# A nanobody against the helical face of ZapA

Target, the gammaproteobacterial cell division protein ZapA: MFESLKSLWKKETRPPEDYDEQSRVLAGEIARLEDELQGNPGNGEIQKALMLTYNRALSVYAKSQTHRQEIDSLFVRIDELRNVIRRNI

Starting nanobody: QVQLQESGGGLVQPGGSLRLSCAASGSTSSIIGMGWYRQVPGKERELVATITSGGNTRFADSARGRFTISRGNAKNTVYLQMNNLKPEDTAVYYCWSALRLRGYSSTWGQGTQVTVSS

The site was helical and centered on target residues 72 to 80, where hydrophobic Phe75 and Val76 lay among charged Asp72, Arg77, Asp79 and Glu80. The nanobody met it with all three CDR loops, while framework Tyr37 and Leu47 covered target Asp72. Numbering is sequential along each chain, without an antibody scheme, and all mutations are in the binder. All structures and binding effects here came from a prediction model, not from experiments.

## The loops facing target Phe75 to Glu80

R58F underperformed the starting sequence in silico. Arg58 in CDR2 had rested against target Phe75, but with Phe the model found no reliable binding mode. A rigid ring may have fitted there less easily than a flexible chain.

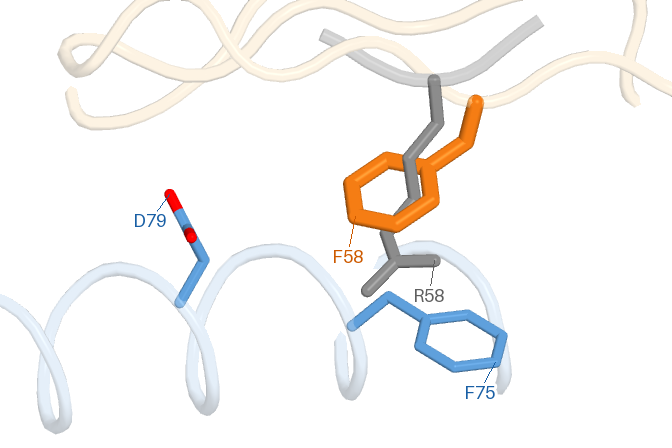
R58F near target Phe75 and Asp79, with the old side chain gray, the new one orange and target residues blue. In every panel, a dashed line is a polar contact in that particular model; a bond that most other predictions lack is treated as absent in the text.

With T52F, predicted binding was weaker. Thr52 in CDR2 had nestled against target Val76 and Asp79, and the variant could not be placed with confidence. The space was probably shaped for something more compact.

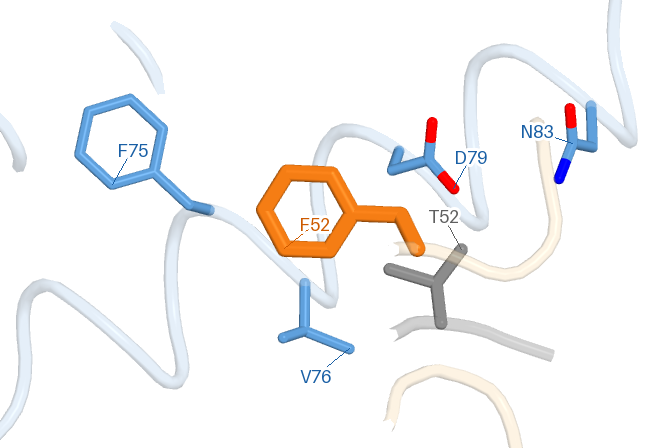
T52F beside target Phe75, Val76, Asp79 and Asn83.

G54N/W96F/S105Y was predicted to be harmful. Gly54 had grazed target Glu80 and Asn83, Trp96 had covered target Asp72, Ser73 and Val76, and the Ser105 backbone had hydrogen-bonded to target Arg77. No dependable complex emerged, and no single mutation could be blamed.

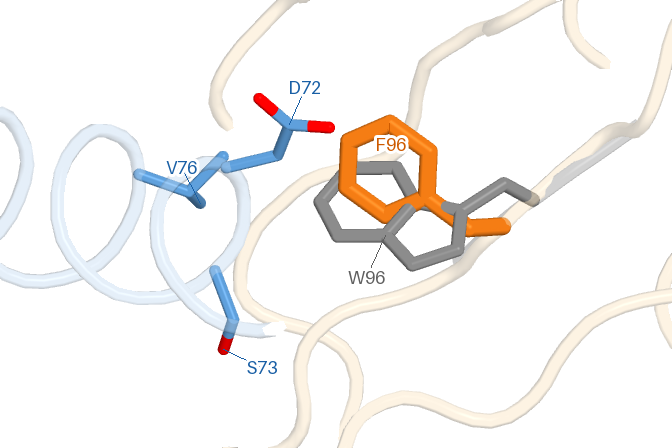
W96F beside target Asp72, Ser73 and Val76.

R100D was expected to reduce affinity. Arg100 in CDR3 had formed a salt bridge with target Glu80, and the variant's placement was uncertain. Reversing the charge presumably turned attraction into repulsion.

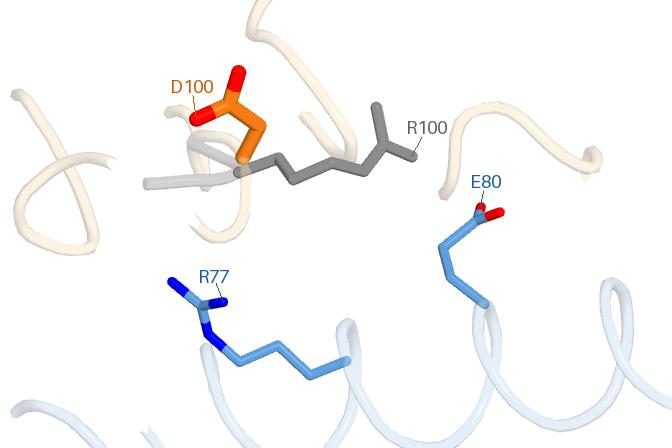
R100D near target Arg77 and Glu80.

G54S outperformed the starting sequence in silico by a wide margin. Where glycine had offered no side chain, the serine hydroxyl hydrogen-bonded to target Asp79, a natural partner for a small donor. The binder also shifted: Arg100 gained a salt bridge with target Glu34 but approached the like charge of target Arg77, and Arg102 lost its salt bridge with target Asp35. This variant became the parent sequence.

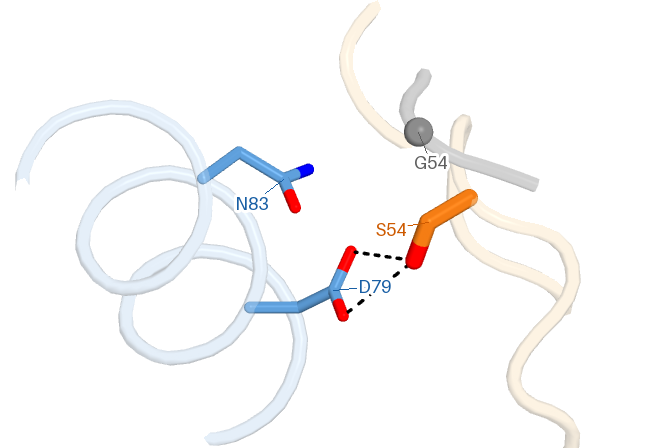
G54S beside target Asp79 and Asn83.

## The CDR3 tip and the CDR2 turn

I32T/R102D/Y104L was predicted to be strongly deleterious. In the parent, Ile32 lay against target Val76 and Glu80, Arg102 skimmed target Gln38, and Tyr104 leaned on target Ser73 and Arg77. The variant had no credible binding mode. Reduced nonpolar surface and an added negative charge were both plausible causes.

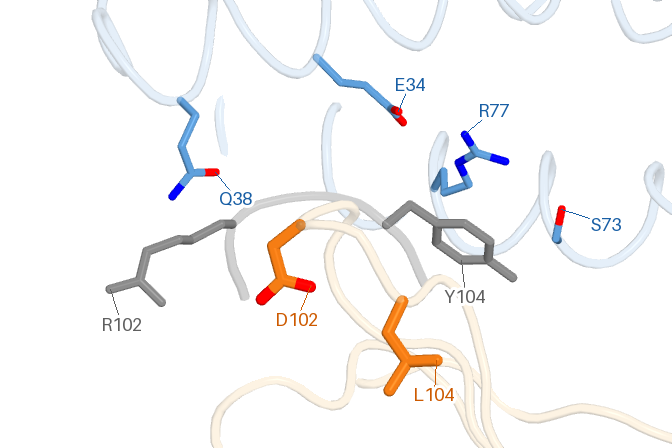
Y104L and R102D laid onto the earlier design's pose, with target Glu34, Gln38, Ser73 and Arg77.

R102S underperformed in silico. Arg102 had only brushed target Gln38, and serine made no consistent contact, so local contacts explained little. The binder did shift, however, and Thr52 and Ser54 lost their hydrogen bonds to target Asp79, with Ser54 turning to target Glu80 and Asn83.

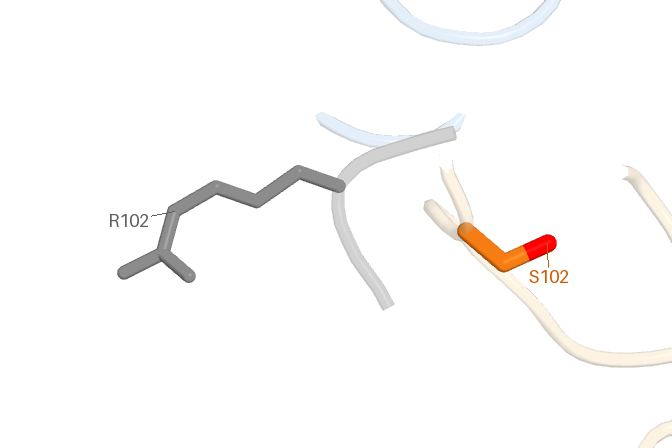
R102S, with the old binder laid onto the new pose and no target residue close enough to draw.

Predicted binding was much weaker for T52N. Thr52 had combined contact with target Val76 and a hydrogen bond to target Asp79, whereas asparagine gave no trustworthy complex. Taken with the phenylalanine result, this suggested that threonine's compact pairing of methyl and hydroxyl mattered more than bulk or polarity alone.

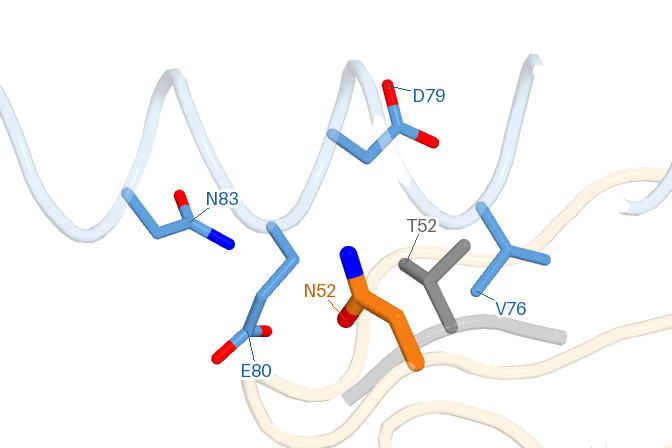
T52N among target Val76, Asp79, Glu80 and Asn83.

S53N was predicted to be harmful. Ser53 had made only glancing contact with target Asp79, and Asn53 gained a backbone hydrogen bond to target Glu80. But the binder moved, again breaking the bonds from Thr52 and Ser54 to target Asp79. New bonds to target Glu80 apparently did not compensate.

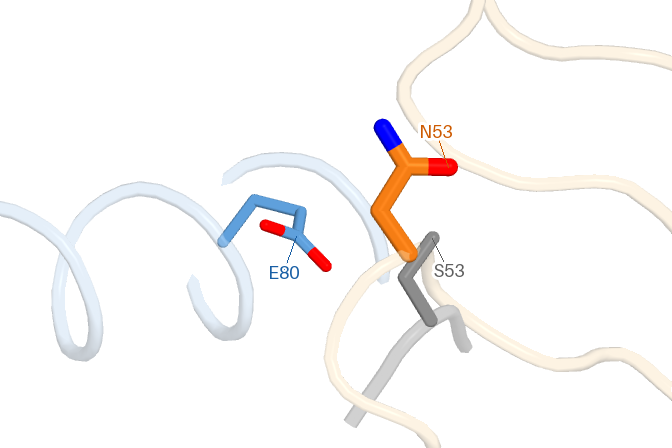
S53N next to target Glu80.

## CDR1 and CDR3 around target Val76 and Arg77

G33P was expected to reduce affinity sharply. Gly33 in CDR1 had only just reached target Val76, and the proline variant found no convincing placement. So light a contact did not explain the result, though proline may have forced an unsuitable backbone shape.

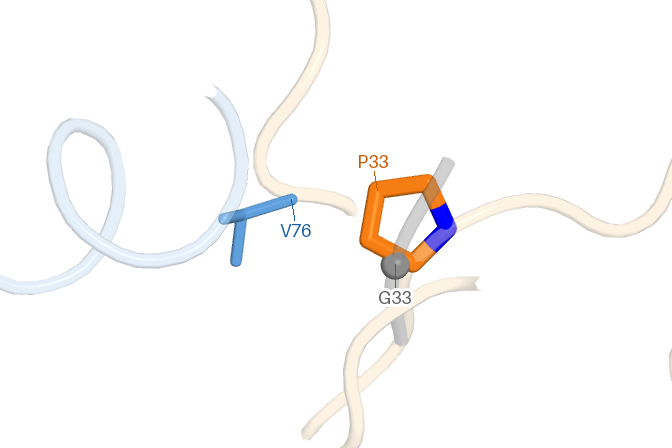
G33P laid onto the earlier design's pose, near target Val76.

Y104W fell far behind the parent sequence in silico. Tyrosine had contacted target Ser73 and Arg77, while tryptophan kept only the latter. The binder shifted, and Arg100 lost its salt bridge with target Glu34 and its snug fit against target Glu80. The larger ring may have pushed CDR3 out of position.

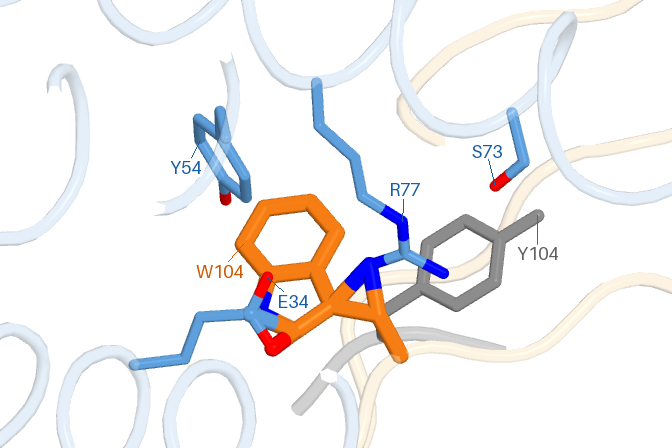
Y104W among target Glu34, Tyr54, Ser73 and Arg77.

I32V/S53R/A98L was expected to enhance affinity greatly. Val32 kept isoleucine's contacts with target Val76 and Glu80. Arg53 formed a salt bridge with target Glu80, putting a positive charge by an exposed acid. Ala98 had scarcely reached target Val76, but leucine spread across target Ser73, Val76 and Arg77.

Elsewhere, Ser54 added a hydrogen bond to target Asn83, Tyr104 traded target Ser73 for Glu34, and Arg100 left target Glu34 and Arg77. This variant alone could not apportion the credit. All three mutations were carried into the new parent sequence.

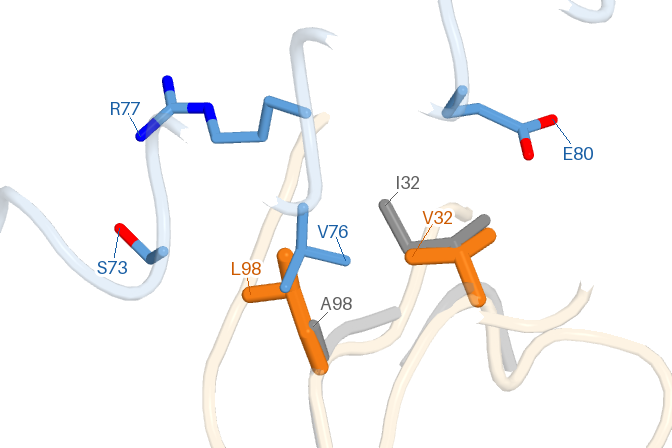
I32V and A98L with target Ser73, Val76, Arg77 and Glu80.

The reversion L98A was predicted to be highly deleterious. Alanine touched only target Val76 and the binder shifted, costing Thr52 its hold on target Asp79 and Arg53 its salt bridge. This isolated leucine as important in the new parent, probably because it filled space against the helix and steadied the whole arrangement.

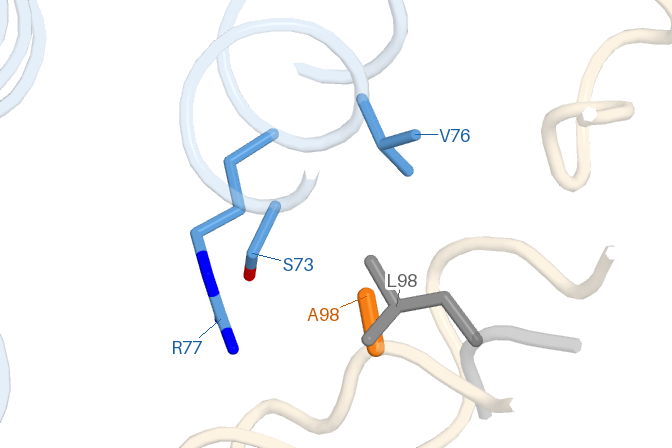
L98A opposite target Ser73, Val76 and Arg77.

## CDR2 and the flanks of CDR3

For S54N/W96N/Y104R, predicted binding was far weaker. The mutations replaced the serine bonded to target Asp79 and Asn83, the tryptophan covering target Ser73 and Val76, and the tyrosine against target Glu34 and Arg77. The model could not settle on a complex. Losing the aromatic rings was one possible cause, but nothing separated the effects.

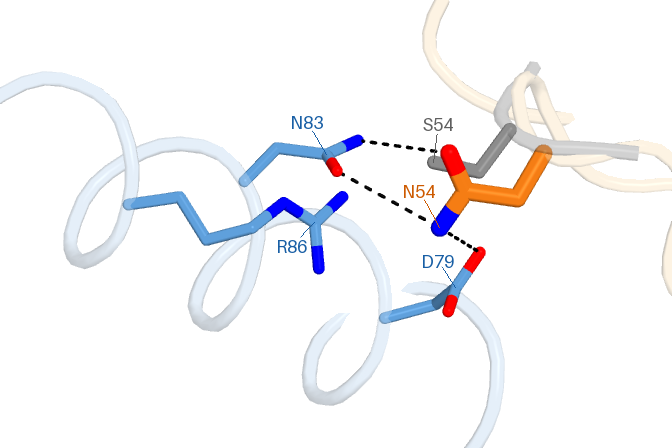
S54N near target Asp79, Asn83 and Arg86.

R53Y/R58M/R102T underperformed heavily in silico. Tyr53 had no stable contact where arginine had paired with target Glu80, and Thr102, like Arg102, only grazed target Gln38. Met58 extended the contact with target Phe75 to Ile71 and Asp72, while framework Glu44 lost its hydrogen bond to target Gln69. Removing three positive charges against an acid-rich site may have outweighed the extra packing.

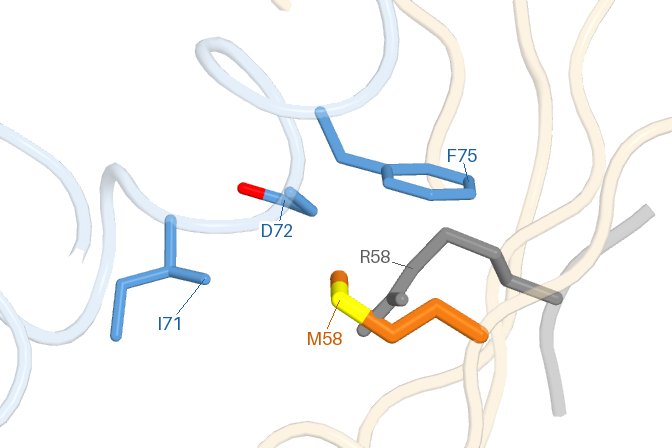
R58M against target Ile71, Asp72 and Phe75.

N56S was predicted to be neutral, and the parent sequence was retained. Asn56 had hydrogen-bonded to target Asp79, which the shorter serine hardly reached, and Ser54 lost its bond to target Asn83. Those interactions seemed dispensable, perhaps because Thr52 and Ser54 still held target Asp79.

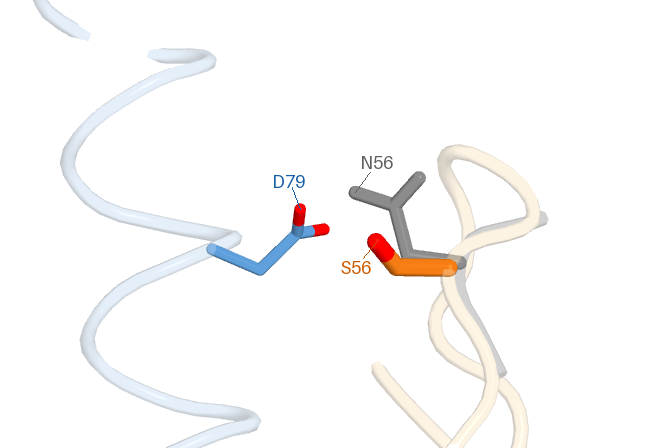
N56S beside target Asp79.

Y104E was predicted to be very harmful. The ring's contacts with target Glu34 and Arg77 gave way to a carboxylate near target Glu70, likely a repulsive pairing. Gly103 gained a backbone hydrogen bond to target Arg77, but Arg100 no longer lay snugly against target Glu80. Together with Y104W, this suggested that both the size and the chemistry of tyrosine suited the position.

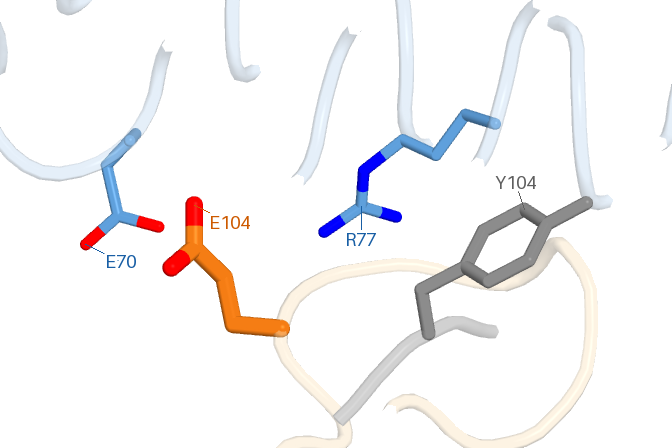
Y104E near target Glu70 and Arg77, with the old binder laid onto the new pose.

## What this target wants from a binder

The best design, I32V/S53R/G54S/A98L, had a confidently modelled interface and far outperformed the starting nanobody in silico.

Its sequence: QVQLQESGGGLVQPGGSLRLSCAASGSTSSIVGMGWYRQVPGKERELVATITRSGNTRFADSARGRFTISRGNAKNTVYLQMNNLKPEDTAVYYCWSLLRLRGYSSTWGQGTQVTVSS

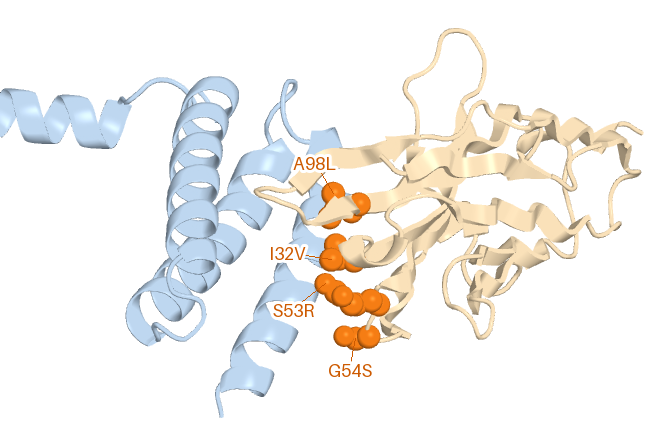
The final complex, with the target pale blue, the binder pale orange and side chains that differ from the start as orange spheres.

The predictions favored nonpolar cover over target Ser73, Val76 and Arg77. Leu98 had the clearest support, with Val32 and Trp96 alongside it and Tyr104 against target Glu34 and Arg77. At the edge, Tyr37 and Leu47 covered target Asp72, Arg58 met target Phe75, and Glu44 engaged target Arg68 and Gln69.

For the target's acids, the predictions favored small hydroxyl donors at Asp79, supplied by binder Thr52 and Ser54, and positive partners at Glu80, supplied by binder Arg53 and Arg100. The benefit of Arg53 was never isolated. Binder position 56 tolerated serine as well as asparagine.

They disfavored acids at binder positions 100 and 104, Phe or Asn at 52, Asn at 53, Phe at 58, Pro at 33, Ala at 98, Ser at 102 and Trp at 104. Variants that drew CDR2 away from target Asp79 were repeatedly predicted to bind more weakly, even when they gained hydrogen bonds elsewhere.